# Substitutions in a nanobody directed at a bacterial DUF4242 protein

The target was a bacterial DUF4242 domain-containing protein, possibly represented here by a single domain.

Target sequence: MPKFIIERELPGAGALPQQELKAISQKSCDVLREMGPEVQWLESYITGDKIYCVYIAPNEGLIREHAQKGEFPINSVSRVMNVIDPTTAE

The starting binder was a 126-residue nanobody: QVQLVESGGGLVQAGGSLRLSCAVSGRTSYIFYMGWFRQAPGKEREFVATIRWYTGETLYADSVKGRFTISRDTAKNMVFLQMNSLKIEDTALYYCAVSESLRGEPPTRPEEYKYWGQGTQVTVSS

The two are predicted to dock like this:
Amino acid sequence: MPKFIIERELPGAGALPQQELKAISQKSCDVLREMGPEVQWLESYITGDKIYCVYIAPNEGLIREHAQKGEFPINSVSRVMNVIDPTTAE
Amino acid sequence: QVQLVESGGGLVQAGGSLRLSCAVSGRTSYIFYMGWFRQAPGKEREFVATIRWYTGETLYADSVKGRFTISRDTAKNMVFLQMNSLKIEDTALYYCAVSESLRGEPPTRPEEYKYWGQGTQVTVSS
């Protein structure tokens, strides 16, 4: 199952209060429940003005459908082709 | 179900002030913005102001900037519009609305708002 990294521009993302992070997360989960088990949210990394989300899905179209239904920003969707870490050097 | 009830409208003389209130009840998990819109007879619904619910950041229409102030009380699920230096052209039906959208910029268009109140009439006389 392909993995994707989604870049979302959200000014001030790194300073969002926990209540808003909870509301964002609740909405994302509700949309995923509606769409079914094919799209899986793994985690998100929140930086100063952006959120980088990691998803597993059959294709990019379902990633964009999730963003459309959730009314989330979606600036780019990148398919993960490989993952490396320090052990790759061994 | 989300319900919005505006109050505080009425008749006021030009140069006067009014404070509008909007109470949000029901399921409120997705309030990201609350806004005020207005509609004069024969005209389209026009953006007045919006506030980002959890951060308090605001955006105003140019026509009301400096005269109107949007504020909110997240504990009571209320949004307010303090209207000062009222003009005859501010006469309209005022609506509060909830947006569940995070599509980047603050939502200023009616289609970006999902739930709407019934409106409260503001009439400014000379």

The site comprised a helical face of the target, from Gln19 to Asp30, and a loop bearing Glu71. Numbering is sequential along each chain, without antibody conventions. All structures and binding outcomes below were predicted by computer, not measured.

Initially, the binder's Tyr30 and Phe32 (CDR1) and Tyr54 (CDR2) lay against the helix, while its Arg52 (CDR2) formed a salt bridge with target Glu20. Binder residues 100 to 103 (CDR3) spanned the helix and loop. Each step modified the template, meaning the best design so far.

## Step 1: Tyr30→Asp and Leu102→Phe

The prediction for this pair was sharply weaker binding. No reliable complex emerged, and the template was kept. Binder Tyr30 had rested on target Gln26, Lys27 and Asp30 and hydrogen-bonded to Asp30, while binder Leu102 had touched target Ile24. Replacing the tyrosine ring with a negative charge near the target's aspartate was a plausible cause, although neither substitution was tested alone.

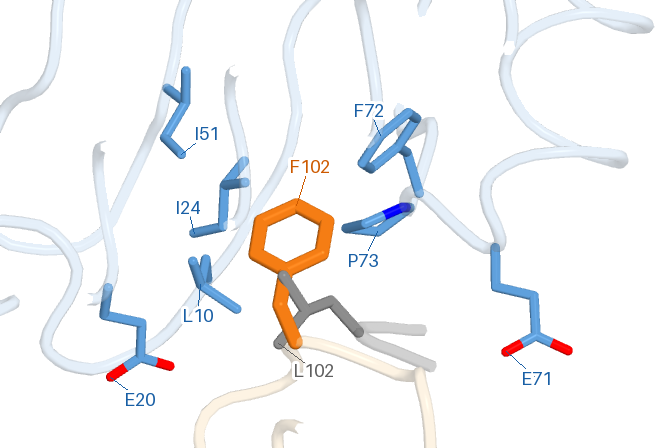
Leu102→Phe near target Leu10, Ile24 and Ile51, with the old side chain gray, the new one orange and target residues blue. Throughout, dashed lines are the polar contacts of just the one model drawn; the text goes by what most predictions agree on, which may be fewer bonds.

## Step 2: Phe32→Leu and Glu100→Thr

These substitutions tended to leave predicted binding alone. Binder Phe32 had covered target Glu20, Ala23 and Ile24, whereas leucine reached only Glu20. Binder Thr100 removed a negative charge beside target Glu71 and formed hydrogen bonds with Glu71 and Lys27. Better polar pairing may have offset reduced packing. The template was unchanged.

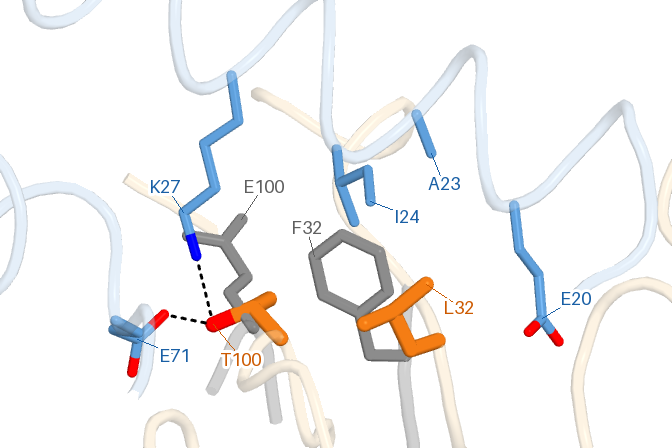
Phe32→Leu and Glu100→Thr with target Glu20, Ala23, Ile24, Lys27 and Glu71.

## Step 3: Ser29→Trp and Tyr54→Leu

With these changes, expected affinity decreased steeply. The binder could not be placed with confidence, and the variant was dropped. Its Ser29 had only grazed the helix, but its Tyr54 had lain across target Gln19, Glu20 and Ala23. Leucine may have been a poor replacement for that broad ring, or the bulky tryptophan may have interfered.

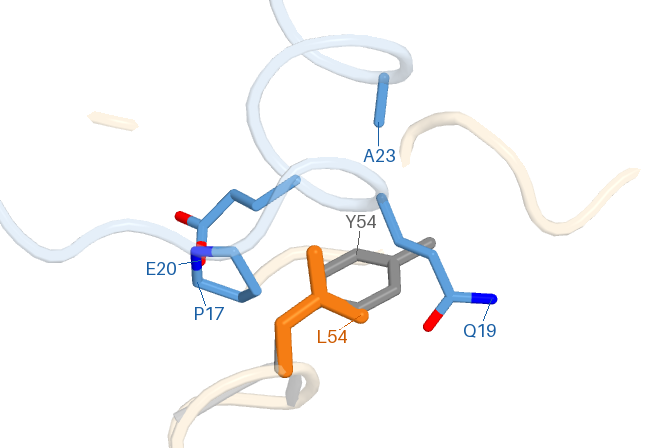
Tyr54→Leu, superimposed on the template's pose, with target Gln19, Glu20 and Ala23.

## Step 4: Arg27→Glu, Ser29→Gly, Glu100→His and Arg103→Lys

In this variant, modelled recognition of the target was much poorer. Binder Arg103 had packed against target Glu71 and hydrogen-bonded to the backbone of Gln68; the shorter lysine merely brushed Glu71. Binder His100 retained the backbone hydrogen bond to target Lys27, while binder positions 27 and 29 made little or no contact before or after. These changes did not clearly explain so large a decline. The template stood.

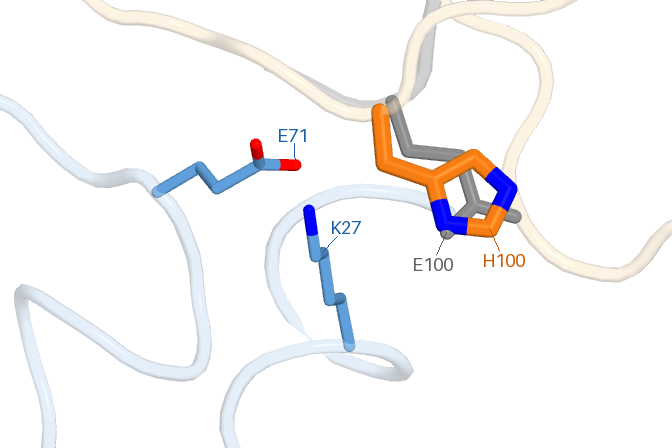
Glu100→His beside target Lys27 and Glu71.

## Step 5: Tyr30→Phe and Leu102→Tyr

Here predicted binding went far down, with no dependable pose, so neither change was kept. Phenylalanine at binder position 30 lacked the hydroxyl available to bond with target Asp30. Tyrosine at binder position 102 brought a larger, partly polar side chain to a spot beside the nonpolar target Ile24. Either could have been responsible.

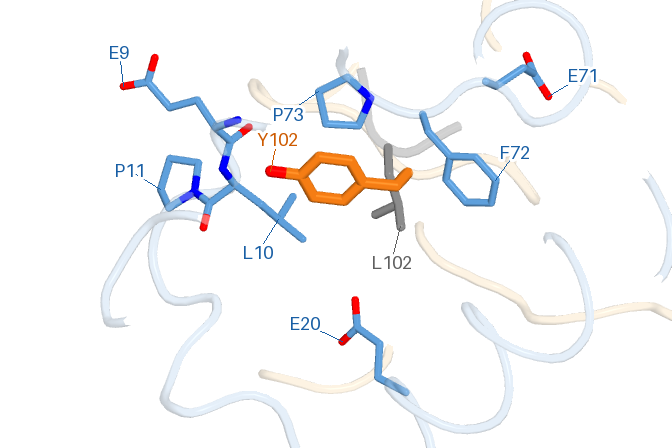
Leu102→Tyr, superimposed on the template's pose, near target Leu10, Glu71, Phe72 and Pro73.

## Step 6: Tyr54→Asn and Ser101→Leu

The computed verdict on this pair was weaker binding. Binder Asn54 still met target Gln19 and Glu20 but, being smaller, missed Ala23. Binder Leu101 rested on target Glu71 as serine had, yet the neighbouring Leu102 lost its backbone hydrogen bond to Glu71, and Arg103 no longer packed there. Both the helix and loop contacts thus appeared to suffer, and the template was retained.

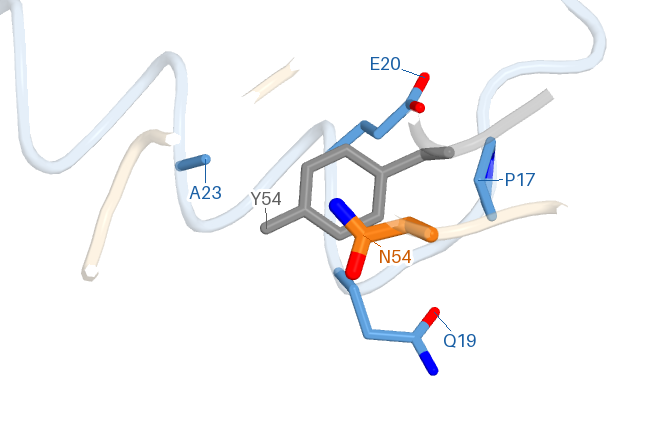
Tyr54→Asn against target Pro17, Gln19, Glu20 and Ala23.

## Step 7: Tyr54→Arg and Thr55→Phe

This pair tended to worsen predicted binding severely. It gave no trustworthy complex and was discarded. Although arginine could in principle have paired with target Glu20, it removed the binder's ring from the helix. Phenylalanine also added bulk where binder Thr55 had just skimmed target Leu16, Pro17 and Glu20. The two effects could not be separated.

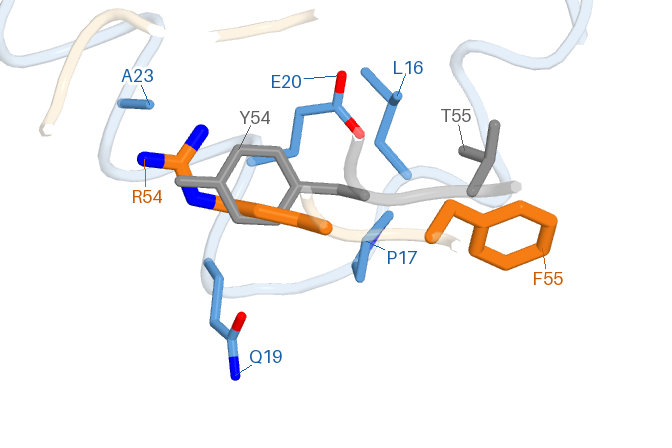
Tyr54→Arg and Thr55→Phe with target Leu16, Pro17, Gln19, Glu20 and Ala23.

## Step 8: Tyr33→Phe and Leu102→Phe

With these substitutions, expected affinity increased, and the variant became the template. Binder position 33 made no lasting target contact in either form. Binder Phe102 kept leucine's contact with target Ile24 and its backbone hydrogen bond to Glu71, and also reached Leu10, Leu16, Glu20 and Ile51. Elsewhere, binder Thr55 settled on target Pro17, while binder Arg103 stopped packing on Glu71.

The ring seemed to fill a largely hydrophobic pocket, though an indirect contribution from Phe33 remained possible. Because Leu102→Phe had also appeared in step 1, suspicion for that loss shifted toward Tyr30→Asp.

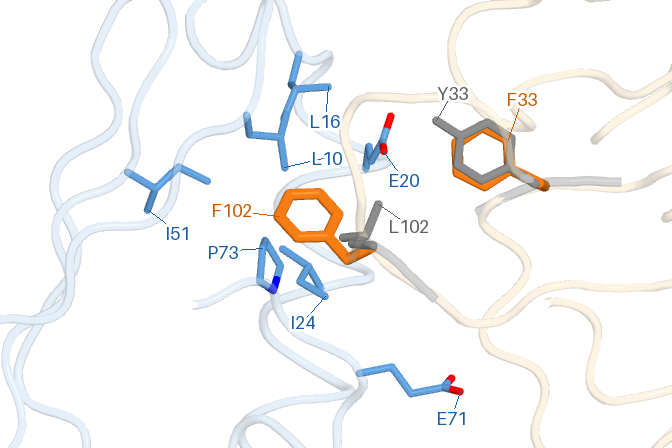
Leu102→Phe and Tyr33→Phe with target Leu10, Leu16, Ile24, Ile51 and Glu71.

## Step 9: Ser29→Asp, Glu57→Thr, Glu100→Thr and Glu105→Thr

In this variant, modelled recognition was better, and all four substitutions entered the template. Binder Thr100 replaced an acid near target Glu71 with a hydrogen-bonding partner and kept the backbone bond to target Lys27. Binder Asp29 lightly touched Lys27, positions 57 and 105 remained clear of the target, and Phe102 extended to target Phe72. Relief of charge repulsion may have helped, but Glu100→Thr had brought no net gain in step 2 and could not take sole credit.

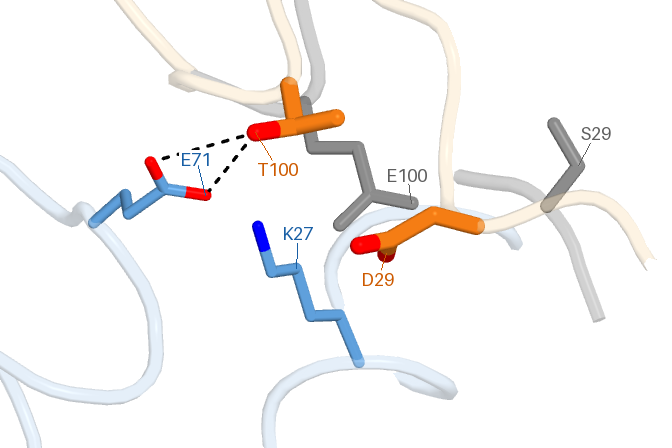
Glu100→Thr and Ser29→Asp with target Lys27 and Glu71.

## Step 10: Tyr30→Phe, Arg52→Asn, Thr100→Glu and Gly104→Ala

Predicted binding fell greatly with this set, which yielded no reliable pose and was rejected. The binder gave up the tyrosine hydroxyl facing target Asp30 and the arginine paired with target Glu20, and regained an acid near target Glu71. Alanine also enlarged a binder position that had grazed target Leu10 and Pro11. Any of these could have contributed.

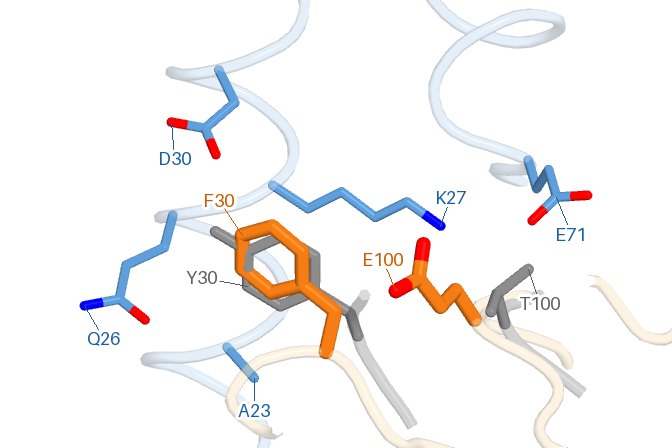
Tyr30→Phe and Thr100→Glu with target Lys27, Asp30 and Glu71.

## Step 11: Ser101→Tyr and Phe102→Ile

The prediction for this pair was reduced binding. Binder Tyr101 packed on target Glu71, which serine had scarcely reached. Binder Ile102 kept the backbone hydrogen bond and touched target Ile24, Phe72 and Pro73, but lost Leu10, Leu16, Glu20 and Ile51. The added surface contact apparently did not compensate for a less completely filled pocket. The template stayed.

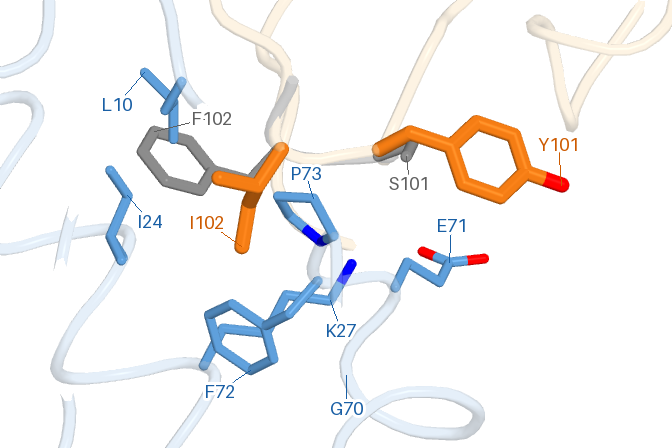
Phe102→Ile and Ser101→Tyr with target Leu10, Ile24, Glu71, Phe72 and Pro73.

## Step 12: Ile31→Val and Phe32→Leu

These substitutions tended to improve predicted binding and were carried forward. Binder position 31 had no persistent target contact before or after. Binder Leu32 gave up target Ala23 but held Glu20 and, unlike in step 2, Ile24. Binder Phe102 exchanged target Glu20 for Pro73, and binder Tyr30 left target Gln26. Binder Arg27 gained a salt bridge to target Asp30, although binder Asp29 also drew near that like charge. The smaller side chains may have let the binder settle differently, so their benefit seemed to depend on context.

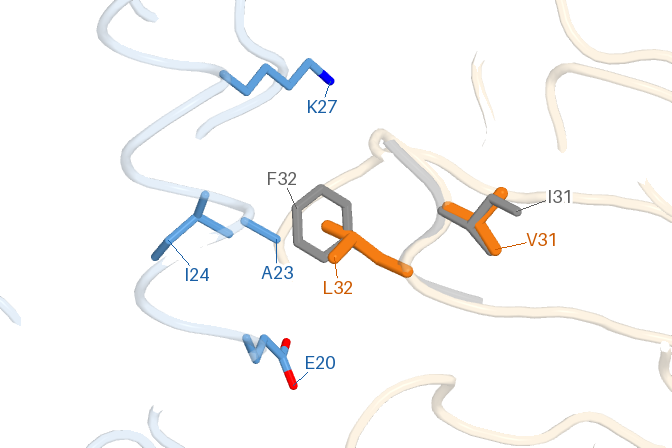
Phe32→Leu and Ile31→Val with target Glu20, Ala23, Ile24 and Lys27.

## Step 13: Tyr54→Thr, Ser101→Met, Phe102→Leu and Thr105→Arg

With these changes, expected affinity dropped markedly, and the template was kept. Binder Thr54 hydrogen-bonded to target Glu20 but lost Ala23, and binder Leu102 no longer reached target Leu16 or Ile51. The binder's Leu32 and Thr55 also slipped off target Ile24 and Pro17, respectively. Binder Met101 packed on target Glu71, while Arg105 stayed clear of the target. The new contacts seemed a poor exchange for the packing of the aromatic rings.

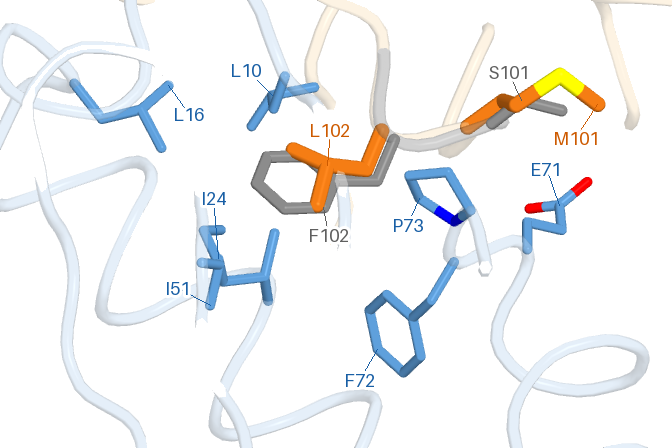
Phe102→Leu and Ser101→Met with target Leu10, Leu16, Ile24, Ile51 and Glu71.

## Step 14: Tyr30→Phe, Tyr54→Phe, Thr100→Ser and Ser101→Thr

In this variant, modelled recognition was far poorer. No convincing complex formed, and the template was unchanged. Each substitution was chemically conservative, but binder position 30 again lost the hydroxyl facing target Asp30, and position 54 lost its hydroxyl near target Gln19 and Glu20. The recurrence of Tyr30→Phe among the heavy losses implicated that change without isolating it.

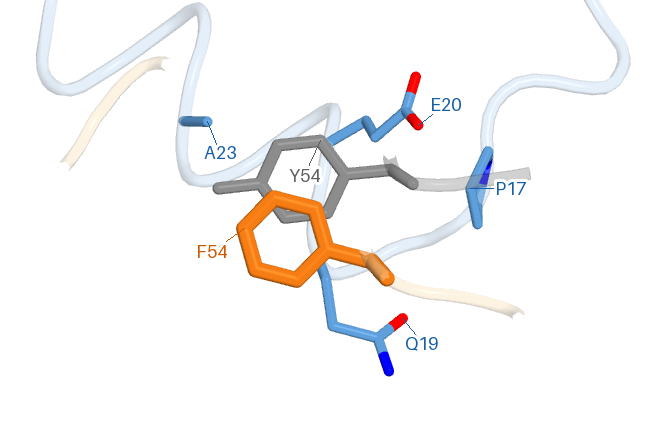
Tyr54→Phe against target Pro17, Gln19, Glu20 and Ala23.

## Step 15: Thr57→Glu and Phe102→Leu

Predicted binding went down sharply with these reversions, and neither was kept. Binder position 57 remained out of contact. Binder Leu102 held target Leu10, Leu16 and Ile24 but lost Ile51, Phe72, Pro73 and the backbone hydrogen bond to Glu71. Binder Ser101 gained a hydrogen bond to Glu71, while the binder's Leu32 and Tyr54 lost target Ile24 and Ala23, respectively. The pattern suggested that Phe102 anchored the interface, although a charge effect from Glu57 was not excluded.

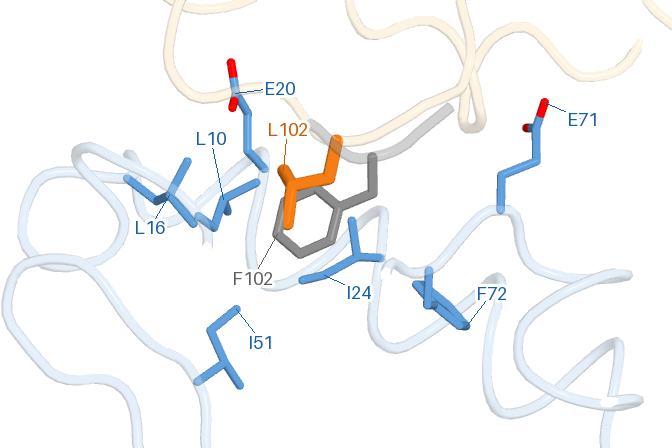
Phe102→Leu among target Leu10, Leu16, Ile24, Ile51, Glu71 and Phe72.

## Step 16: Tyr30→Arg and Arg103→Tyr

The computed verdict on this pair was much weaker binding, with no credible pose, so the template stood. Binder Arg103 had by now only brushed target Leu10, whereas binder Tyr30 still packed on target Lys27 and bonded to Asp30. Arginine at position 30 might have attracted Asp30, but it removed the ring and placed a positive charge near Lys27. Harm from Tyr103 also remained possible.

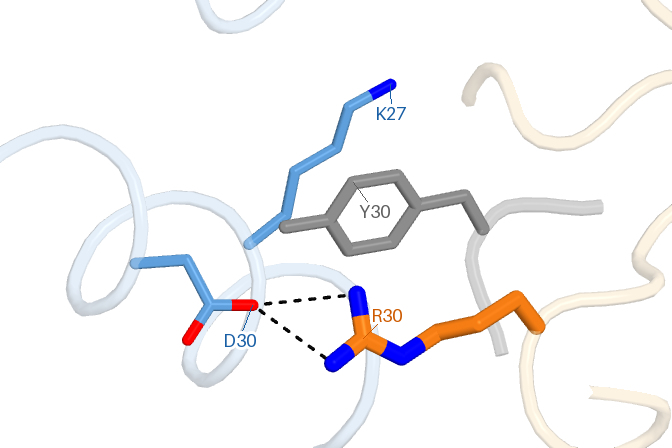
Tyr30→Arg beside target Lys27 and Asp30.

## The final design

The best design came from step 12: QVQLVESGGGLVQAGGSLRLSCAVSGRTDYVLFMGWFRQAPGKEREFVATIRWYTGTTLYADSVKGRFTISRDTAKNMVFLQMNSLKIEDTALYYCAVSTSFRGTPPTRPEEYKYWGQGTQVTVSS

It carried Ser29→Asp, Ile31→Val, Phe32→Leu, Tyr33→Phe, Glu57→Thr, Glu100→Thr, Leu102→Phe and Glu105→Thr. Its interface was modelled with confidence, and its predicted binding was far better than that of the starting nanobody.

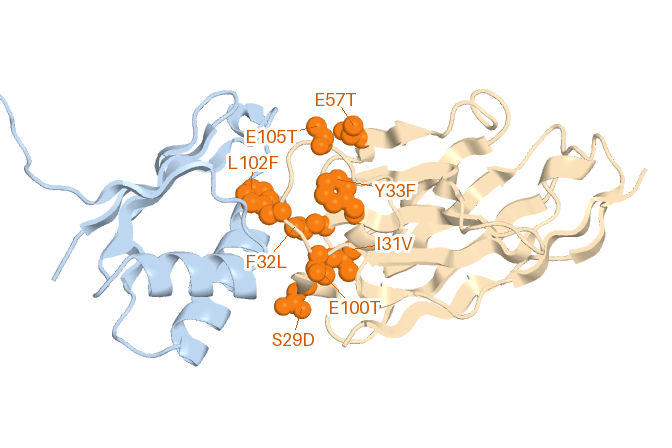
The final complex, with the target pale blue, the binder pale orange and side chains differing from the start as orange spheres.

## What the target wants from a binder

The predictions favored phenylalanine at binder position 102, filling the pocket of target Leu10, Leu16, Ile24, Ile51, Phe72 and Pro73 while its backbone bonded to Glu71. Along the helix they favored Tyr30, whose ring and hydroxyl suited target Lys27 and Asp30, and Tyr54, which covered target Gln19, Glu20 and Ala23. Leucine at binder position 32 sufficed against target Ile24 in the final context.

Around this core, the preferred design paired binder Arg52 and Arg27 with target Glu20 and Asp30, and placed the small, neutral Thr100 beside target Glu71.

The predictions argued against replacing either interface tyrosine, exchanging Phe102 for an aliphatic residue, or enlarging Ser101, and more tentatively against an acid facing Glu71. Because every step combined substitutions, each preference remained an inference.